Minibinder design against an integron gene cassette protein

The target, an integron gene cassette protein from Alphaproteobacteria: MADYFTQFSCVLDVGTANKAIAALDLFLRLRKEDEASDDPEFSGFALALQDGPGSSVLWFHDDGEGDVEGVIRFVLRLAEDLDLTGLWGFDYANTCSRPRLEAFGGGAHVIDLGARKSIGWISTHEWLTAALNGEDIEAVEALVA

The starting binder, a three-helix design of 63 residues: SFDAFRAFEGSDDPEFRQLLRAYQNFRRDYASALRNGESVAEPLEDFEAFLAALRDYLERRAQ

Predicted starting complex, target first:
């Protein structure tokens, strides 16, 4: 039997320890709402302080079955609540406990925190498929940017 | 910025070390609940208590 994984480990510096605590408070509130919901939206990642209490740097990581969209939803909410700005992004890996075809790859997302939106995404599988089919790789990158 | 808290990572302050232990216990219990498919409600209550204690600690030190 094969297990499939989505894995990531990334950080977001929110600027101050007080903003980092506010982010953890938001995470606590959203996870409590998820416990009462039939459709949890924020259970697919763990959130911690990178260097322990007092850090301004949030650490996002999976526990094997990561939810990339969950991280994005949460970071967009943080950008709004904490008035974050700038570009931020992360990449992720897809892996498997067995050498299954098409189970290995990854991607990356870019978020414009100030505009409160995802502005680009790439997938290794999508890129590779396009390249092997003779498609314009630069046009594919522009569509996801 | 709150860089002063990082400077205290080697601190002998018993209250700070108690906060560190509570934080580490929360992380362990939360991760265990997720791994075992168990409810995280109890770890989240502990997390809430920790955040309140951390906020209070930092406010007192800023005065």
């Amino acid at each position: 039997m094969a297990d499939y994984f989505t894995q990531f480990s990334c950080v977001l510096d929110v600027g101050t320890a007080n903003k980092a605590i506010a982010a953890l408070d938001l995470f606590l509130r959203l996870r409590k709402e998820d416990e009462a919901s039939d459709d949890p939206e924020f259970s697919g990642f763990a959130l911690a302080l990178q260097d322990g209490p007092g850090s301004s740097v949030l650490w996002f990581h999976d526990d094997g079955e990561g939810d990339v969209e969950g991280v994005i939803r949460f970071v967009l909410r943080l950008a709004e609540d904490l008035d974050l700005t700038g570009l931020w992004g992360f990449d992720y890996a897809n892996t498997c406990s067995r050498p299954r075809l098409e189970a290995f790859g990854g991607g990356a997302h870019v978020i414009d925190l100030g505009a409160r939106k995802s502005i680009g995404w790439i997938s290794t599988h999508e890129w590779l498929t396009a390249a092997l089919n003779g498609e314009d790789i630069e046009a594919v990158e522009a569509l996801v940017a | 910025s709150f860089d002063a808290f990082r400077a205290f990572e080697g601190s002998d302050d018993p209250e700070f070390r108690q906060l560190l232990r509570a934080y580490q216990n929360f992380r362990r219990d939360y991760a265990s609940a997720l791994r075992n498919g168990e409810s995280v409600a109890e770890p989240l209550e502990d997390f809430e208590a920790f955040l309140a204690a951390l906020r209070d600690y930092l406010e007192r030190r800023a005065q």

The target site comprised a helical face running from Ala17 to Glu35, strand residues including Ala46 to Leu49 and His61, and loops bearing Ser43, Phe45, Gln50 to Gly54 and Asp63. All structures and binding changes were computed, and none was checked by measurement. Each trial modified the best design so far, called the incumbent. The first incumbent was the starting binder, which could not be placed reliably on the target.

In trial 1, with p.Glu9Tyr, the binder was predicted to bind much as before. The replacement put an aromatic ring in place of an acid in helix 1. Neither version had a dependable pose, so there were no contacts to compare, and the replacement was dropped.

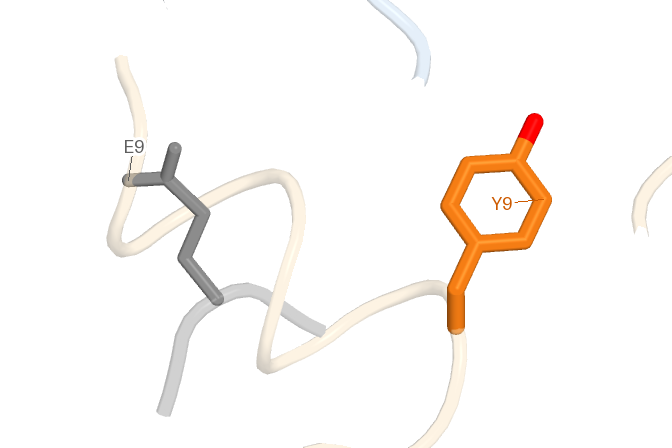
The p.Glu9Tyr site, with the old binder laid onto the new pose, the old side chain gray and the new orange; target residues, blue in close-ups, are too distant to appear. Only one of the repeated predictions is pictured each time, with dashes for its possible hydrogen bonds; the text counts only contacts that most of the models share.

In trial 2, the p.Phe47Leu variant was set against the incumbent, and its predicted binding was far superior. The binder now took a defined pose, with Leu47 in helix 3 resting against target Leu28. The smaller side chain may have fitted against the target helix where a rigid ring could not. This variant became the incumbent.

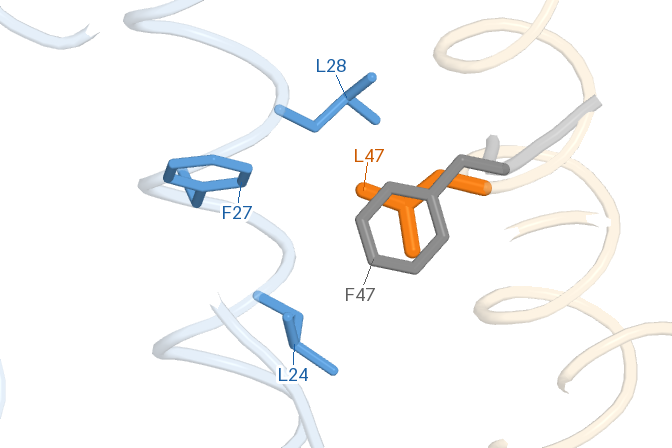
The p.Phe47Leu replacement with target Leu24, Phe27 and Leu28.

When p.Leu58Phe was applied in trial 3, computed binding stayed about flat. In helix 3, Leu58 had grazed target Ala17, Asn18 and Ile21, whereas Phe58 made no lasting contact and binder Phe2 covered those residues instead. Binder Phe5, Val40 and Phe50 lost interactions with target Gly52, Glu35 and Leu49, respectively. Gains and losses may have cancelled, and the incumbent stayed.

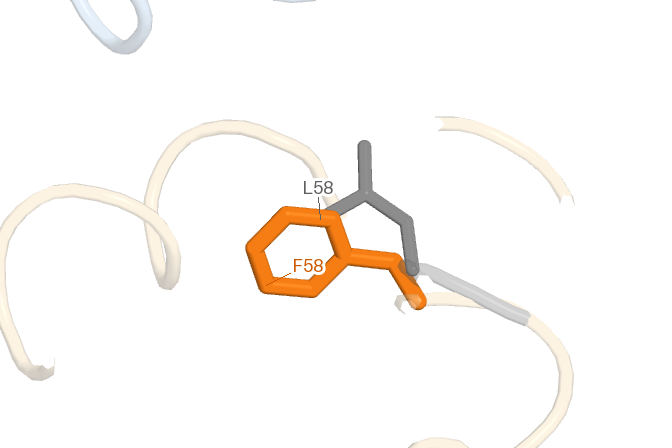
The p.Leu58Phe site, with the old binder overlaid on the new pose and no target residue in range.

With p.Val40Pro in trial 4, the modelled interaction was essentially undisturbed. This loop position still lay against target Glu35 but lost its backbone hydrogen bond to it, consistent with proline lacking an amide hydrogen. Binder Leu34 gained contact with target Ala46, while binder Phe5, Leu44 and Phe50 parted from target Gly52, Lys32 and Leu49, respectively. The hydrogen bond appeared dispensable, and the replacement was not kept.

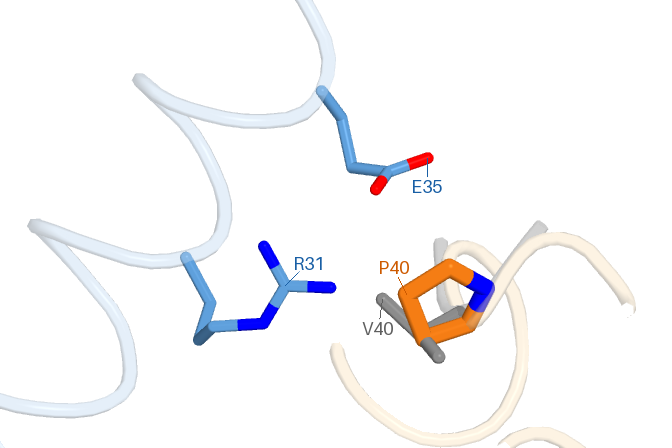
The p.Val40Pro replacement with target Arg31 and Glu35.

Carrying p.Phe16Tyr in trial 5, the binder was expected to attach about as firmly. Phe16 in helix 2 had leaned on target Pro53, while the more polar Tyr16 found no stable partner. That contact seemed to contribute little, and the incumbent stood.

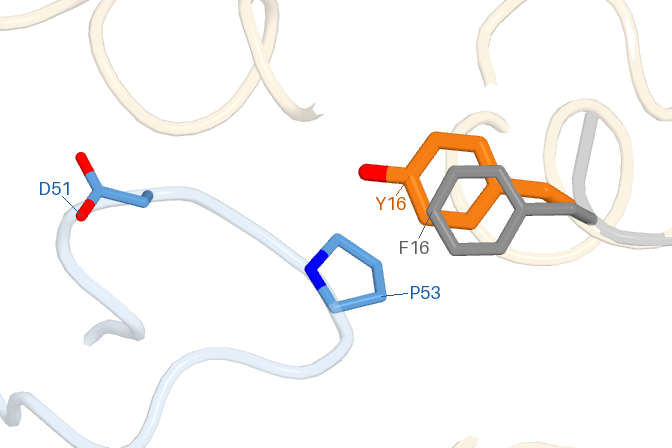
The p.Phe16Tyr replacement with target Asp51 and Pro53.

In trial 6, the p.Leu51Gly replacement greatly reduced predicted affinity. Leu51 in helix 3 had nestled against target Ile21, Leu24 and Asp25, and the variant could no longer be placed reliably. Glycine probably both emptied this largely hydrophobic contact and loosened the helix. Leu51 was retained.

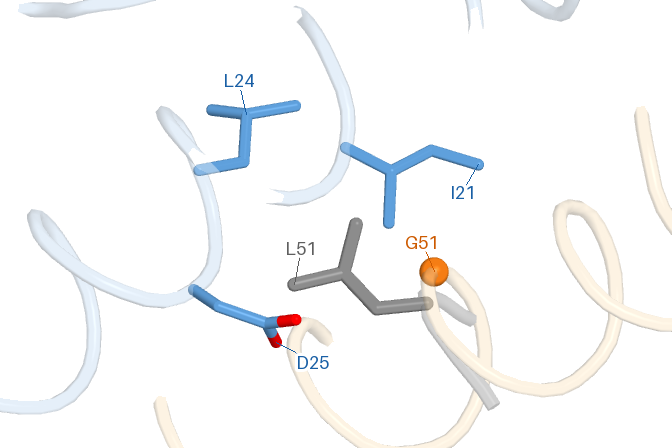
The p.Leu51Gly variant laid onto the earlier pose, with target Ile21, Leu24 and Asp25.

In trial 7, with p.Phe5Thr + p.Ala41Asn, the binder was predicted to bind about as avidly as before. Phe5 in helix 1 had lain along the target loop from Asp51 to Gly54, which the smaller Thr5 did not hold. In helix 3, Asn41 met target Glu35 more fully than alanine had. Binder Arg35 gained a backbone hydrogen bond to target Asp63, and binder Val40 lost its own to target Glu35. The effects of the two replacements could not be separated, and neither was kept.

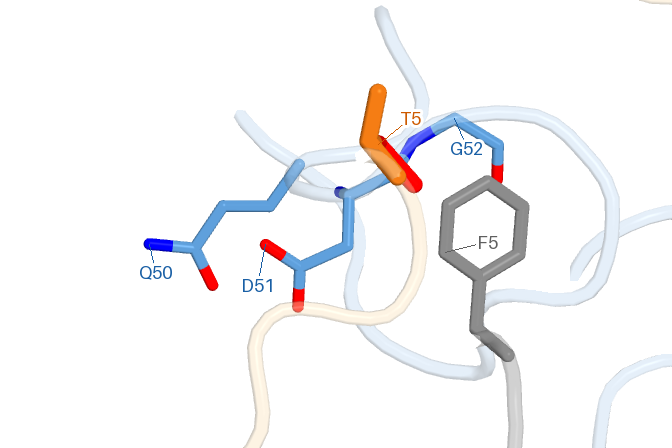
The p.Phe5Thr site, with the old binder overlaid on the new pose, beside target Gln50, Asp51 and Gly52.

In trial 8, the p.Glu48Trp variant was compared with the incumbent, and its computed binding was far inferior. Glu48 in helix 3 had touched target Leu28 and formed a salt bridge with target Lys32. With tryptophan, no trustworthy pose remained. Lost charge pairing, added bulk or both may have been responsible, and Glu48 stayed.

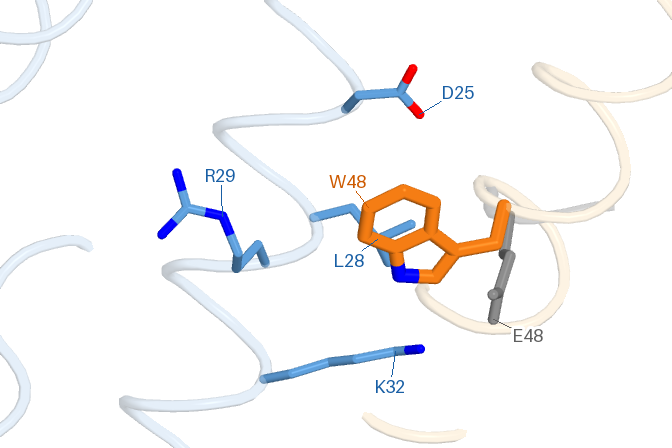
The p.Glu48Trp variant laid onto the earlier pose, with target Asp25, Leu28, Arg29 and Lys32.

When p.Ser1Thr was applied in trial 9, predicted binding stayed level. Neither small polar residue engaged the target steadily from the binder's amino terminus, which plausibly explained the indifference. The incumbent was unchanged.

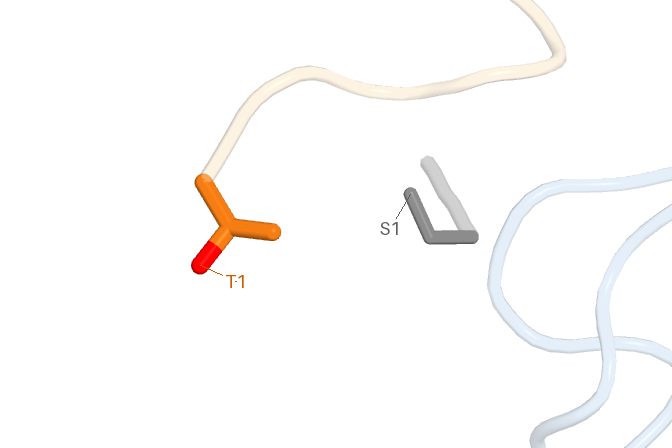
The p.Ser1Thr site, with the old binder overlaid on the new pose and no target residue near enough to draw.

In trial 10, p.Phe16Arg left the modelled interaction about as strong. The charged side chain gave up the helix 2 contact with target Pro53, and binder Phe5, Phe50 and Leu51 lost touch with target Gly52, Leu49 and Ile21, respectively. As in trial 5, position 16 appeared tolerant, but the replacement was not adopted.

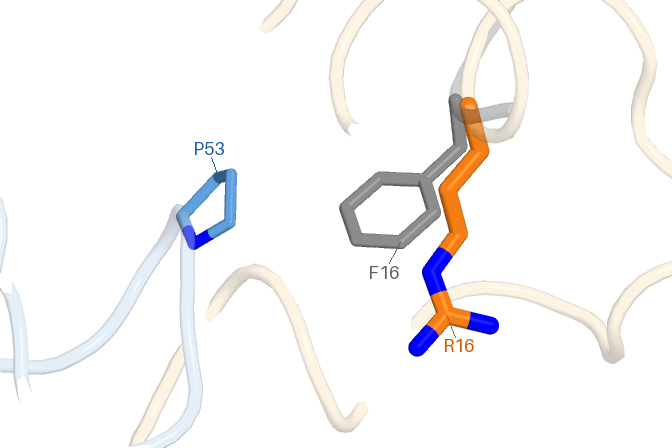
The p.Phe16Arg replacement with target Pro53.

Carrying p.Leu44Met in trial 11, the binder was expected to attach less firmly. Leu44 in helix 3 had sat against target Leu28, Arg31 and Lys32. Methionine lost the Lys32 contact, and binder Phe5 left target Gly52. Both losses had been tolerated in trial 4, so the contacts alone did not explain the decline. Branched leucine, which was kept, perhaps fitted better than flexible methionine.

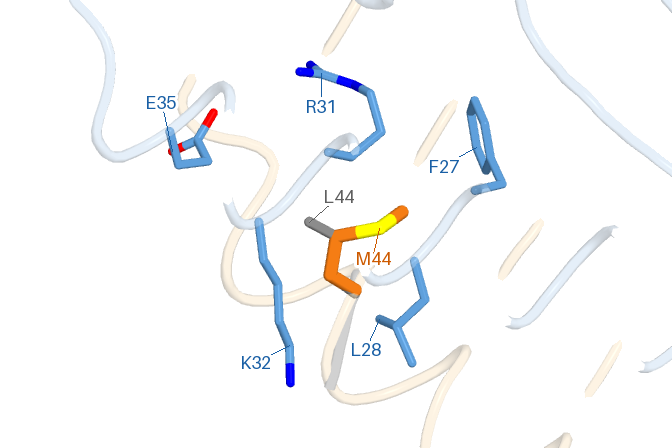
The p.Leu44Met replacement with target Phe27, Leu28, Arg31, Lys32 and Glu35.

In trial 12, the p.Tyr23Ile replacement sharply reduced predicted affinity. From helix 2, Tyr23 had hydrogen-bonded to the backbone of target Leu49 and pressed against target Leu49, Gly52 and Pro53. The variant had no reliable pose, probably because isoleucine offered neither the ring's reach nor its hydroxyl. Tyr23 remained.

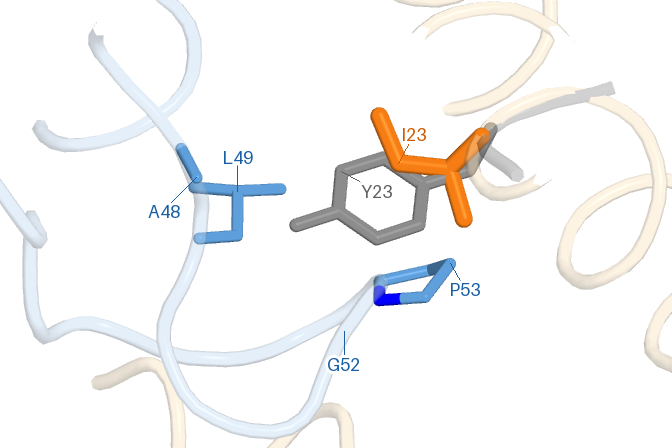
The p.Tyr23Ile variant laid onto the earlier pose, with target Ala48, Leu49, Gly52 and Pro53.

In trial 13, with p.Phe5Tyr + p.Phe26Trp, the binder was predicted to bind more avidly. Tyr5 in helix 1 gave up phenylalanine's contacts with target Asp51 to Gly54. In helix 2, Phe26 had only brushed target Leu47, while Trp26 brushed target Leu24 as well. The larger ring may have filled hydrophobic space, but such light contacts hardly explained the gain, and neither replacement was tested alone. Both entered the new incumbent.

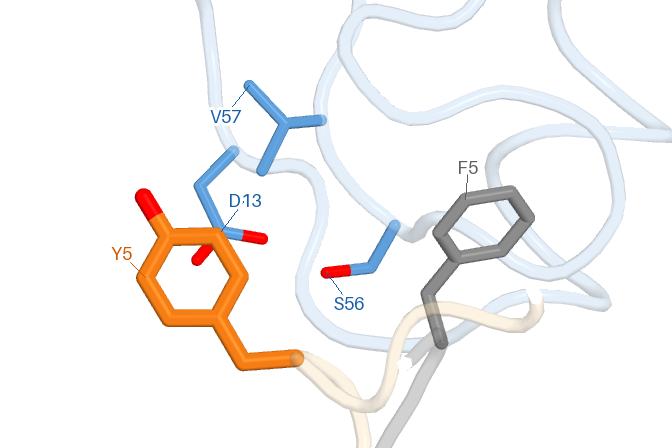
The p.Phe5Tyr site, with the old binder overlaid on the new pose, beside target Asp13, Ser56 and Val57.

In trial 14, the p.Ala62Glu variant was set against that incumbent, and its computed binding was practically indistinguishable. Ala62, at the end of helix 3, had made no persistent contact, and glutamate only skimmed target Asn18. The position seemed peripheral, and alanine stayed.

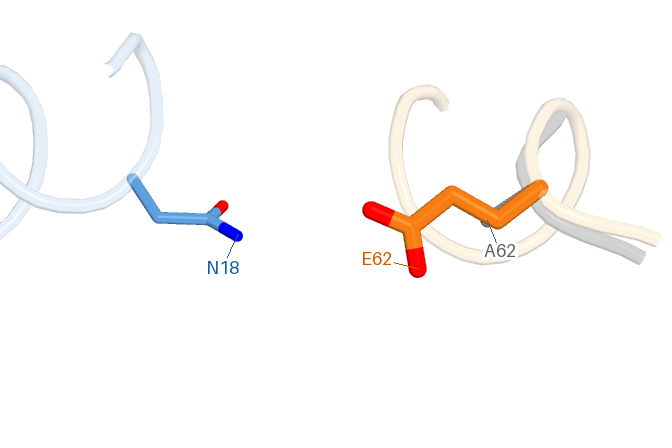
The p.Ala62Glu replacement with target Asn18.

When p.Leu54Tyr was applied in trial 15, predicted binding stayed roughly flat. Tyrosine preserved this helix 3 position's contacts with target Ile21 and Pro53 and added a hydrogen bond to the backbone of target Gly54. Binder Leu34 also settled against target Asp63. The new bond may only have repaid the cost of displacing water, and the replacement was not carried forward.

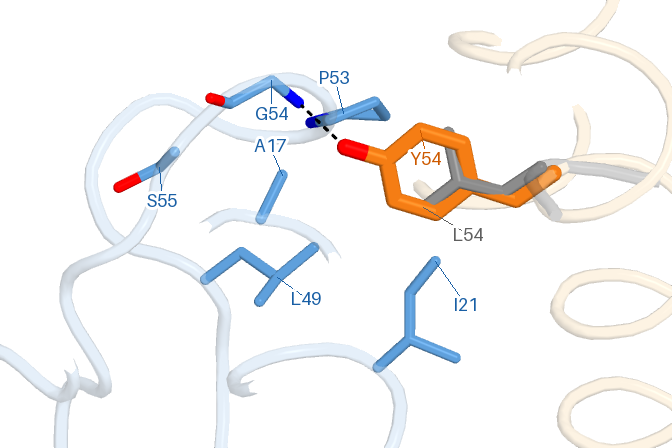
The p.Leu54Tyr replacement with nearby target residues, including Ile21, Pro53 and Gly54.

Due to p.Leu34Lys in trial 16, the modelled interaction was reinforced. Leu34 in helix 2 had made only glancing contact with target Arg31 and Asp63. Lysine formed a salt bridge with target Asp63 and hydrogen bonds to the backbones of target Ser43 and Phe45. Its long, positively charged side chain apparently suited this cluster of oxygen atoms, and the variant became the incumbent.

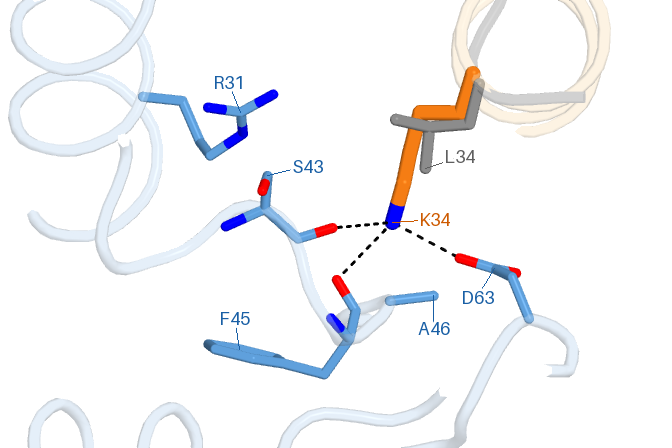
The p.Leu34Lys replacement with target Arg31, Ser43, Phe45, Ala46 and Asp63.

Carrying p.Tyr30His in trial 17, the binder was expected to attach less firmly. Tyr30 in helix 2 had rested on target Phe27 and hydrogen-bonded to target Arg31, whereas histidine scarcely reached Arg31. Hydrogen bonds from binder Lys34 to target Ser43 and from binder Val40 to target Glu35 also disappeared. Histidine was probably too short to fill both of tyrosine's roles, and Tyr30 was kept.

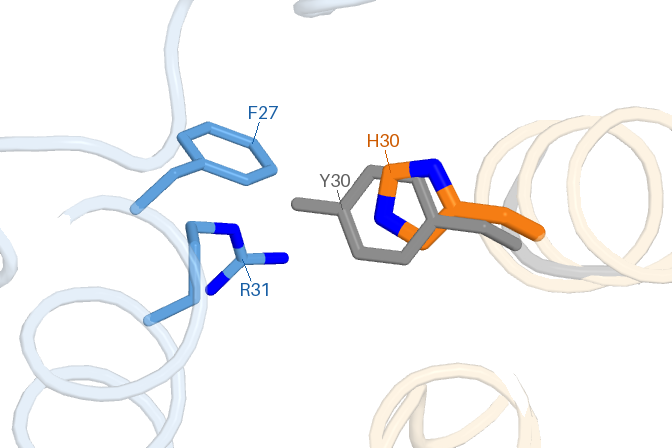
The p.Tyr30His replacement with target Phe27 and Arg31.

The best design overall came from trial 16 and carried p.Phe5Tyr + p.Phe26Trp + p.Leu34Lys + p.Phe47Leu. It had a confidently modelled interface and was predicted to bind far better than the starting binder.

Its sequence: SFDAYRAFEGSDDPEFRQLLRAYQNWRRDYASAKRNGESVAEPLEDLEAFLAALRDYLERRAQ

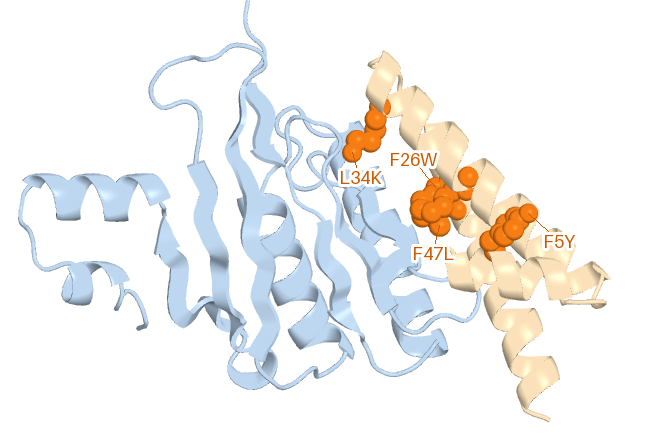
The final complex, with the target pale blue, the binder pale orange and side chains differing from the start as orange spheres.

Taken together, the predictions favored a binder whose helix 3 met the target's helical face with leucines at positions 44, 47 and 51, and with Glu48 opposite target Lys32. On binder helix 2, they favored tyrosines at 23 and 30, each combining ring contact with a hydrogen bond, and lysine at 34 facing target Asp63 and nearby backbone. Binder Tyr5 and Trp26 were supported only as a pair, while the replacements tried at 1, 16, 40, 54, 58 and 62 made little difference. The choices to avoid in the binder, according to the predictions, were bulky aromatics at 47 or 48, methionine at 44, glycine at 51, and shorter side chains lacking tyrosine's hydroxyl at 23 or 30.